# Changes to an antibody Fv against an Enterococcus monooxygenase

A loop glutamate, met by a serine from VH and an arginine from VL in the starting Fv, was the most distinctive residue of this site on an Enterococcus antibiotic biosynthesis monooxygenase. All structures and binding changes here were computed, not measured.

Target: MYIRTVAFDVRPEGKDIFYKKIAKDVASMKEFEGCLATEAWLAETKKSVTFQLVSKWQEKKHFQAWLKRPEHLQKHRDAHRAEKEGQEKPSIVLSKTSQEFSLITE

Starting Fv: VH: QITLKESGPTLVKPTQTLTLTCTFSGFSLDKPGISLSWIRQPPGKALEWLASINRYDYKVNNPSLKSRLTVTKDTSKNQVVLTMTNMDPVDTATYYCARVLKGFNGTRKMDVWGQGTLVTVSS VL: DIQMTQSPSSLSTSVGDRVTITCRASQGIINNVAWYQQKPGKAPKLLIYAASRLQSGVASRFSGSGSGTDFTFTISSLQPEDVATYFCQQTRYFPRTFGQGTKLEIK

The predicted pose of the binder on its target:
Amino acid sequence: MYIRTVAFDVRPEGKDIFYKKIAKDVASMKEFEGCLATEAWLAETKKSVTFQLVSKWQEKKHFQAWLKRPEHLQKHRDAHRAEKEGQEKPSIVLSKTSQEFSLITE
Amino acid sequence: QITLKESGPTLVKPTQTLTLTCTFSGFSLDKPGISLSWIRQPPGKALEWLASINRYDYKVNNPSLKSRLTVTKDTSKNQVVLTMTNMDPVDTATYYCARVLKGFNGTRKMDVWGQGTLVTVSS
Amino acid sequence: DIQMTQSPSSLSTSVGDRVTITCRASQGIINNVAWYQQKPGKAPKLLIYAASRLQSGVASRFSGSGSGTDFTFTISSLQPEDVATYFCQQTRYFPRTFGQGTKLEIK
Repeated sequence: MYIRTVAFDVRPEGKDIFYKKIAKDVASMKEFEGCLATEAWLAETKKSVTFQLVSKWQEKKHFQAWLKRPEHLQKHRDAHRAEKEGQEKPSIVLSKTSQEFSLITE
Repeated sequence: QITLKESGPTLVKPTQTLTLTCTFSGFSLDKPGISLSWIRQPPGKALEWLASINRYDYKVNNPSLKSRLTVTKDTSKNQVVLTMTNMDPVDTATYYCARVLKGFNGTRKMDVWGQGTLVTVSS
Repeated sequence: DIQMTQSPSSLSTSVGDRVTITCRASQGIINNVAWYQQKPGKAPKLLIYAASRLQSGVASRFSGSGSGTDFTFTISSLQPEDVATYFCQQTRYFPRTFGQGTKLEIK
């Protein structure tokens, strides 16, 4: 069993926009066969909003298949192009941390 | 009205390759939460899940059949094709295709099945 | 692979009787169980999904319960048209697996 976590620290003014992004990602994970569970957590401070996304997959290959779906790849490519061109819009994401785990107990 | 129908040869010889086509109507495989599975049932025996394919062309095969299975889809024709190599008399079964829907809270259900096609593997 | 063990393998009862069929998963699957009815020469028909939810268009005498590893399928009052084989299926893990079936007959 493969567990993936992603934590986003977001500017407070970007909370509602990013909430919608996370909700969409959670919905698409839940529809994807091989995904066993998905949830997202929120914590707020005066300076930032943290979104913690946690997903559980039967195997790593199922997560990789979800990650490589055409819709997700296009979003990644568009963000990469904007960064390379040196004309970035103000980002609402302050930081992103990803981790992967193996399940040791059920 | 939602329908699925399996078509292909009903008699194959040992070692031949079986190709079955599932033709469906009344739904699109491009919608969220929908996939299609192949299932077989040897006469008088339990159902065995063979493979599935989703809207992103992601394929999952039963590991007990290893590389014998190939599943492809043509969404413009509303078809999914199962190819199974090196047929043997033990592969004699009724073959079904079924629509798989996302159910409640991450569960799945095979809510509509084709009528099935009996494939006999004999010399 | 998740083994689904179904009991009994066959059952003979009278019209109007309550019928109970059980299914045990070899490991926890939460509520990822579906129940199917199959009449001779016909494709399976979905009756119950998510362990306890009735599929649209299915008679209310059919029900399901359970979670984790132990699941129960019930016909509250057996009708003549309910003569069939019944299968459970787990939908949590690949490969998807089915119980071996329960053949239901009327005395």

Numbering is sequential along each chain. Binder residues carry VH or VL, and unprefixed residues, like that glutamate, Glu33, are the target's. Each mutant was made from the best design so far, the working design, and compared with it.

1. With VH G106L, the complex was predicted to form more readily. The glycine in CDR-H3 had made no lasting contact, whereas leucine lay against Lys30, Leu36 and Ala37. It probably helped by covering the nonpolar surface of those two strand residues and the lysine's hydrocarbon stem. This became the working design.

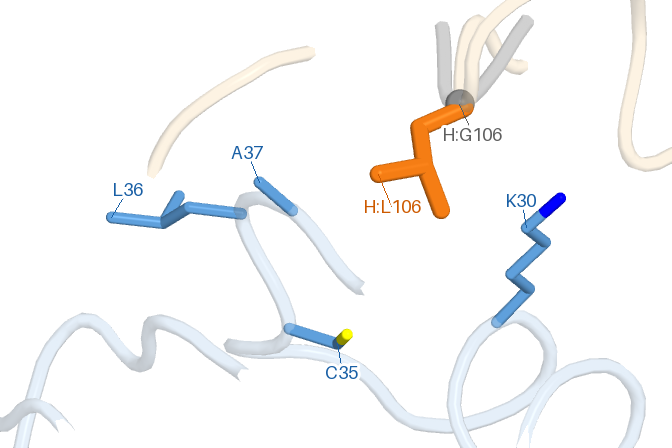
VH G106L is shown with the old residue in gray, the new in orange, and target Lys30, Cys35, Leu36 and Ala37 in blue. Only one of the repeated predictions is pictured each time, with dashes for its possible hydrogen bonds; the text goes by what most predictions agree on, which may be fewer bonds.

2. For VH P32D and R55H with VL F94N, predicted binding went down sharply. VH Pro32 had grazed Glu31, VH Arg55 had formed a salt bridge with it, and the VL Phe94 backbone had hydrogen-bonded to Gln58. The mutant could not be placed reliably, but removing a positive charge and adding a negative one near Glu31 was plausibly unfavorable.

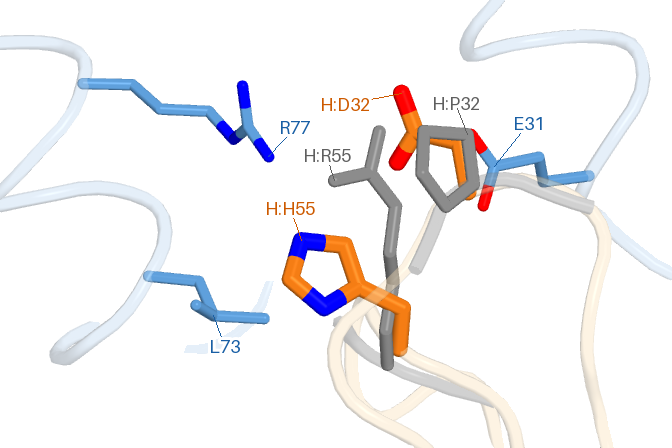
VH P32D and R55H are laid onto the earlier pose beside target Glu31, Leu73 and Arg77.

3. Given VH N54L and Y56V, modelled binding dropped steeply. In CDR-H2, VH Asn54 had hydrogen-bonded to the Glu31 backbone, while VH Tyr56 had spread across Ser28, Glu31, Phe32, Arg69 and Pro70. No dependable pose emerged. A leucine side chain cannot make that bond and valine lacks the ring's reach, so either loss could have mattered.

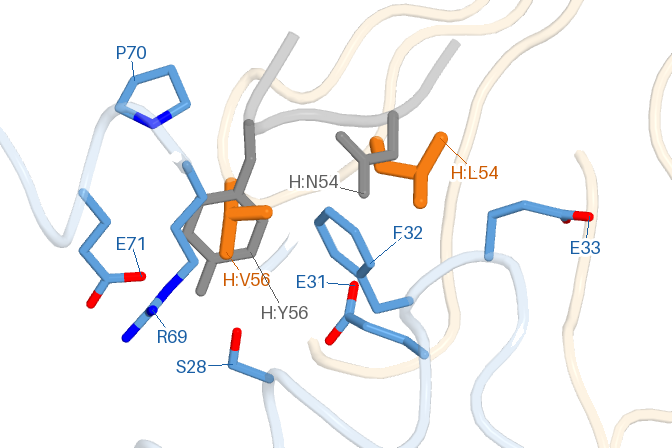
VH N54L and Y56V appear with target Ser28, Glu31, Phe32, Arg69 and Pro70.

4. With VH S52T, R55Y and D57E installed, the Fv was predicted to be a roughly equivalent binder and was not kept. VH Tyr55 traded the Glu31 salt bridge for contact with Phe32, VH Thr52 only brushed Glu33, as serine had, and VH position 57 stayed off the target. Hydrogen bonds from VH Gly33, VH Asn54 and VH Tyr58 disappeared, perhaps offset by new ones from VH Ser35 to Glu33 and VH Asn105 to Lys30.

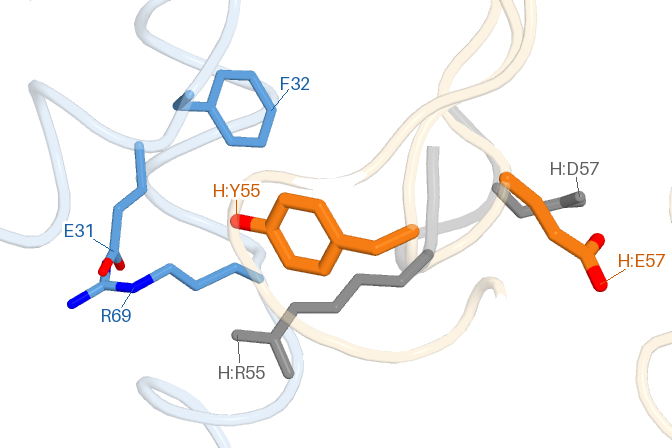
VH R55Y and D57E are shown near target Glu31, Phe32 and Arg69, with the old binder laid onto the new pose.

5. Relative to the working design, VH R55F and D57V made a poorer predicted binder. VH Phe55 rested on Pro70 in place of the Glu31 salt bridge, and VH position 57 again contacted nothing steadily. VH Asn54 and VH Tyr58 lost their bonds to the target backbone, though new ones formed to Glu33 and His62. The previous mutant had tolerated losing the salt bridge, so that loss alone seemed an incomplete explanation.

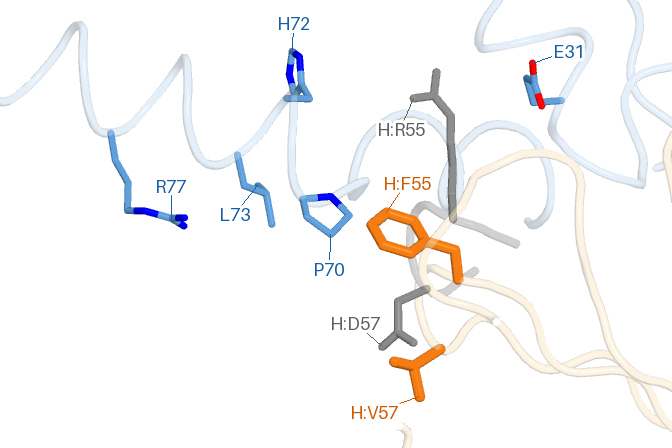
VH R55F and D57V appear with target Glu31, Pro70, His72 and Leu73.

6. The VH Y56L and Y58D mutant, modelled with the target, was seemingly a weaker binder. VH Leu56 still touched Ser28, Glu31 and Phe32 but no longer reached Arg69 or Pro70. VH Asp58 kept the Phe32 contact and the bond to the Glu33 backbone but gave up packing against Glu33 and Ala65. The smaller side chains probably covered too little of the surface around Phe32.

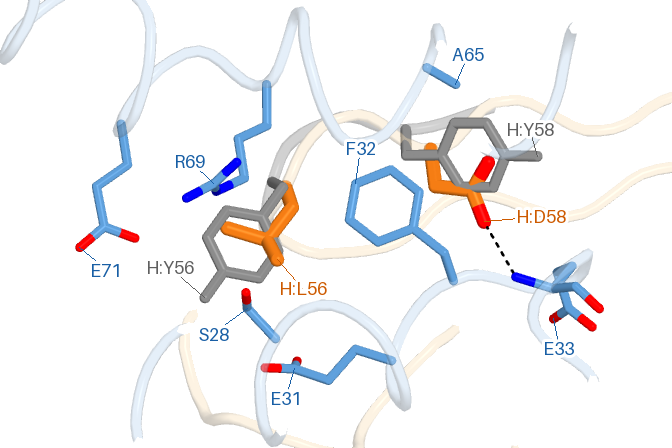
VH Y56L and Y58D are drawn with target Ser28, Glu31, Phe32, Glu33, Ala65 and Arg69.

7. When the Fv took VH R55Y and D57P with VL R92Y, the complex was expected to form far less readily. VH Arg55 had paired with Glu31 and VL Arg92 had leaned on Leu36, but the new arrangement was too uncertain to read. VH R55Y had been tolerated in other company, so suspicion fell on proline constraining CDR-H2 or on the new ring beside Leu36.

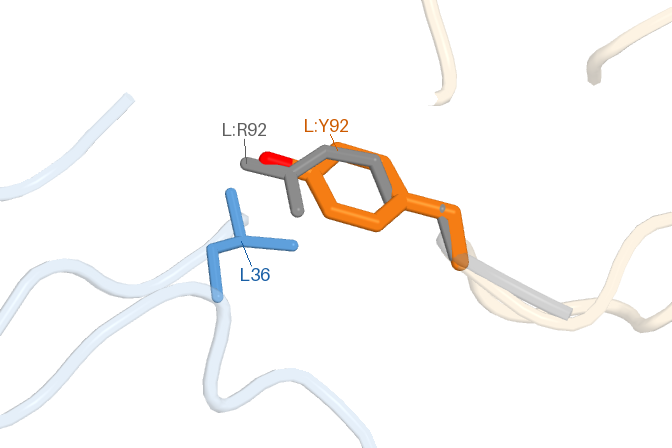
VL R92Y is laid onto the earlier pose beside target Leu36.

8. For VH V60L and L106I with VL Y93F, predicted binding stayed about level, and the mutant was set aside. VH Leu60 touched Glu33, as valine had. VH Ile106 kept Lys30 and Leu36 while exchanging Ala37 for Cys35, and VL Phe93 kept Leu36 and Gln58 while adding Met1. These conservative changes largely preserved the packing, and any gain may have been cancelled by VL Arg92 approaching the like-charged Lys56 and VH Lys102 leaving Lys30.

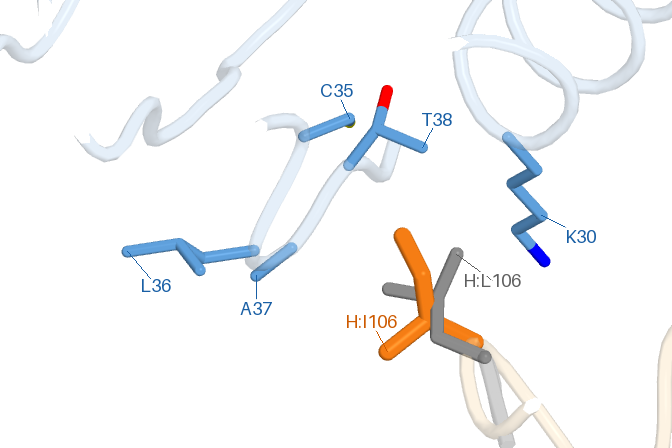
VH L106I appears with target Lys30, Cys35, Leu36 and Ala37.

9. Computed binding, given VH Y56L, D57S and L106I, fell a long way. No trustworthy pose was found, so contacts could not explain the size of the fall. VH Asp57 had made no steady contact and VH Ile106 had just been tolerated, leaving the loss of the broad VH Tyr56 ring as the likeliest contributor.

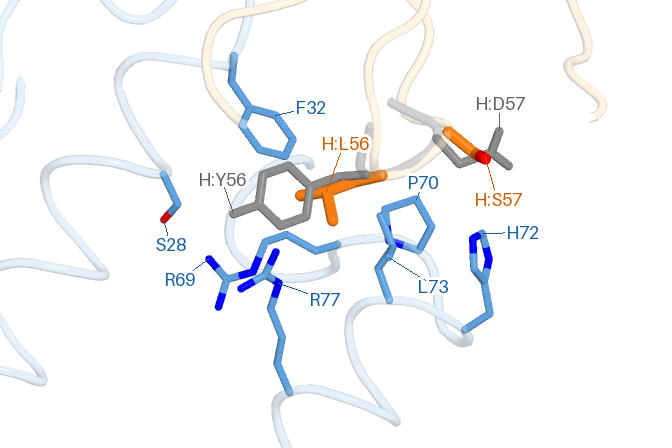
VH Y56L and D57S are laid onto the earlier pose near target Ser28, Phe32, Arg69 and Pro70.

10. With VH Y58F and V60L installed, the Fv was predicted to be a superior binder. Lacking the hydroxyl, VH Phe58 let go of Glu33 and its backbone, kept Phe32 and Ala65, and gained His62. VH Leu60 reached His62 as well as Glu33, and VH Ser52 gained a hydrogen bond to Glu33. Better packing around His62 may have been responsible, though neither change was tested alone. Both entered the working design.

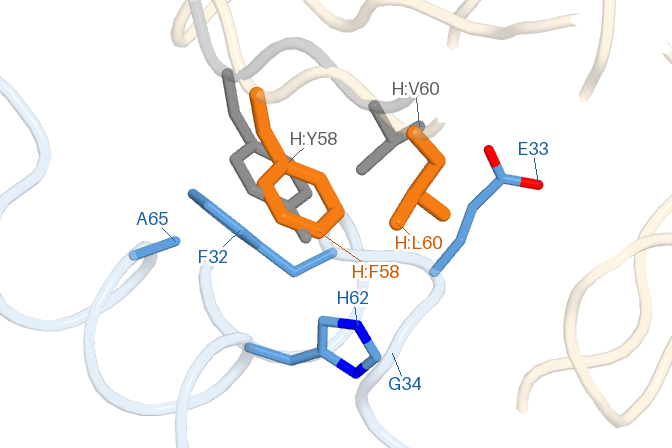
VH Y58F and V60L are shown with target Phe32, Glu33, His62 and Ala65.

11. Relative to that working design, VH R108Y made a poorer predicted binder. The arginine had hydrogen-bonded to the Lys30 backbone, whereas tyrosine found no stable partner. VH Lys102 gained bonds to the Phe32 and Cys35 backbones, but VH Ser52 and VH Asn54 lost their bonds to the target. A long, flexible, positive donor probably suited this helix end, with its carbonyls and nearby glutamates, better than a rigid ring.

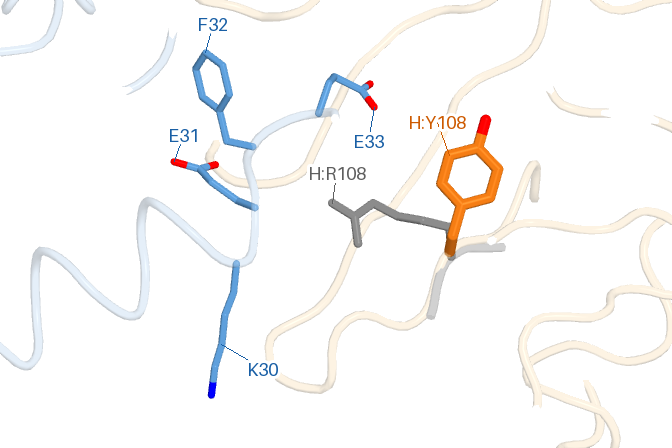
VH R108Y appears with target Lys30, Glu31, Phe32 and Glu33.

12. The mutant carrying VH R108N and VL Y93T looked a much weaker binder when modelled. It had no reliable pose, so the reasons were conjectural. Asparagine may have been too short to reach the Lys30 backbone, and threonine too small to replace the ring that had covered Leu36 and Gln58.

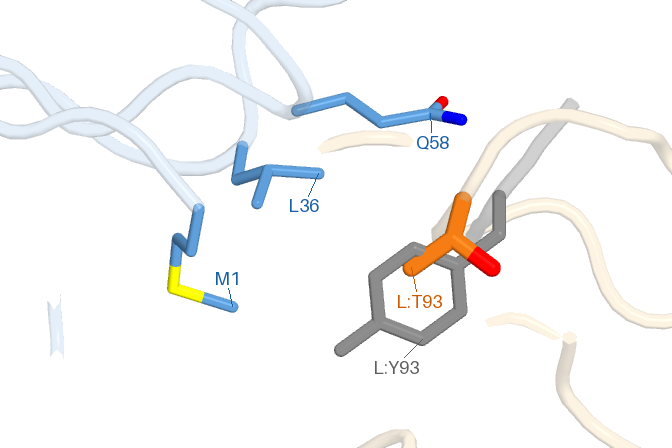
VL Y93T is drawn with target Met1, Leu36 and Gln58.

13. When the Fv took VH L36V, F58Y and F104D, the complex was predicted to form more readily. The restored VH Tyr58 left His62 and recovered its packing against Glu33 and its bond to that backbone, while VH Ser52 lost its Glu33 bond. VH positions 36 and 104 made no steady target contact before or after. Since the opposite change at VH position 58 had also accompanied a gain, the contacts did not settle the cause, and indirect effects on loop shape were possible. All three changes were carried forward.

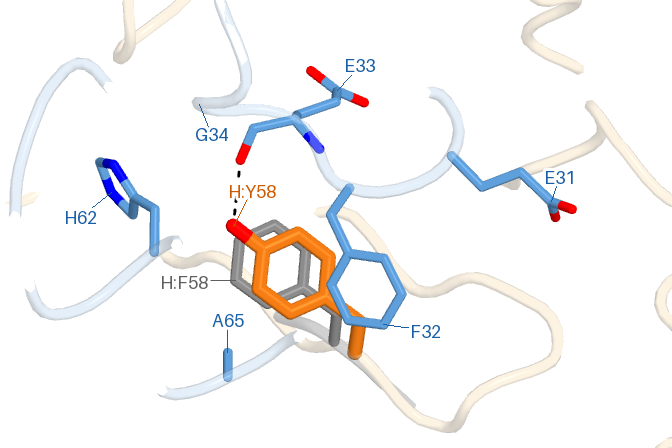
VH F58Y is shown with target Phe32, Glu33, His62 and Ala65.

14. For VH L29M and R108Y with VL R53K, predicted binding went down heavily. VH position 29 and VL position 53 remained off the target. The pose shifted, and VH Tyr108 lay against Glu33, hydrogen-bonding to it and to the Gly34 backbone. Despite these and other new contacts, the arginine's bond to Lys30 was gone, as were the bonds from VH Asn54 and VH Tyr58 to the target backbone, suggesting that the earlier arrangement was worth more.

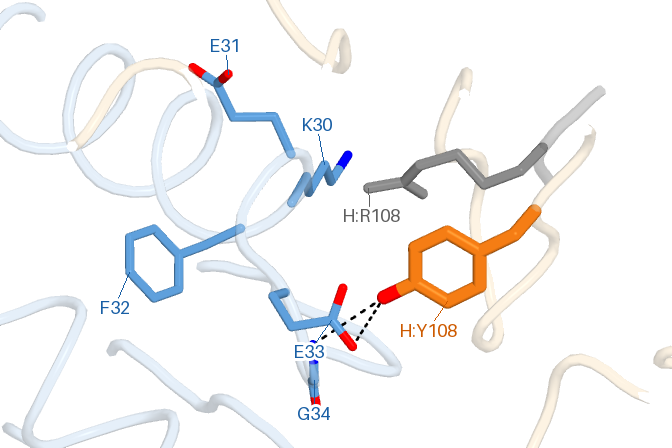
VH R108Y appears with target Lys30, Glu31, Glu33 and Gly34.

15. Given VH K102P and VL F94W, modelled binding stayed roughly level, and the working design stood. Proline gave up the lysine's contact with Lys30. VL Trp94 kept the His62 contact and the bond from its own backbone to Gln58, and its larger ring also reached Lys61, while VH Tyr56 picked up Glu71. The gains and the loss may have balanced.

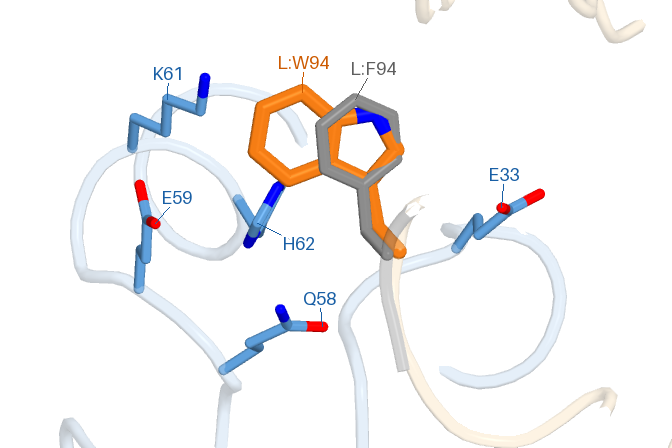
VL F94W is drawn with target Glu33, Gln58, Lys61 and His62.

The best design was mutant 13, which differed from the start by VH L36V, V60L, F104D and G106L. It was predicted to bind far better than the starting Fv, with moderate confidence in its interface.

Final Fv: VH: QITLKESGPTLVKPTQTLTLTCTFSGFSLDKPGISVSWIRQPPGKALEWLASINRYDYKLNNPSLKSRLTVTKDTSKNQVVLTMTNMDPVDTATYYCARVLKGDNLTRKMDVWGQGTLVTVSS VL: DIQMTQSPSSLSTSVGDRVTITCRASQGIINNVAWYQQKPGKAPKLLIYAASRLQSGVASRFSGSGSGTDFTFTISSLQPEDVATYFCQQTRYFPRTFGQGTKLEIK

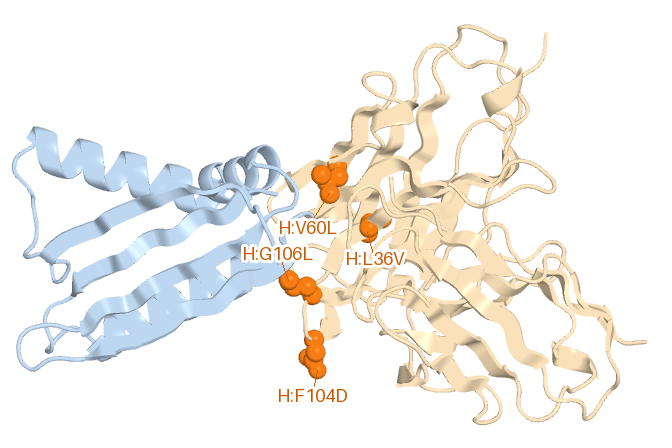
The whole final complex is shown with the target in pale blue, the binder in pale orange and the side chains that differ from the start as orange spheres.

The predictions favored a binder that met the stretch from Lys30 to Glu33 with positive charges and hydrogen bonds. VH Arg55 paired with Glu31 and VL Arg96 with Glu33, while VH Arg108, VH Asn54 and VH Tyr58 bonded to its backbone. Around that polar center they favored aromatic rings at VH positions 56 and 58 against Phe32, and at VL positions 93 and 94 against Leu36, Gln58 and His62. They also favored a branched aliphatic side chain at VH position 106 over Lys30 and Leu36, where leucine gave the only gain traceable to a single change. VH Leu60, VH Val36 and VH Asp104 were supported only in combinations.

The changes to avoid, on these predictions, were replacing VH Arg108 and, with less certainty because other changes came along, shrinking VH Tyr56 or putting small polar residues in place of the other interface rings. No mutant lacking VH Arg55 improved predicted binding.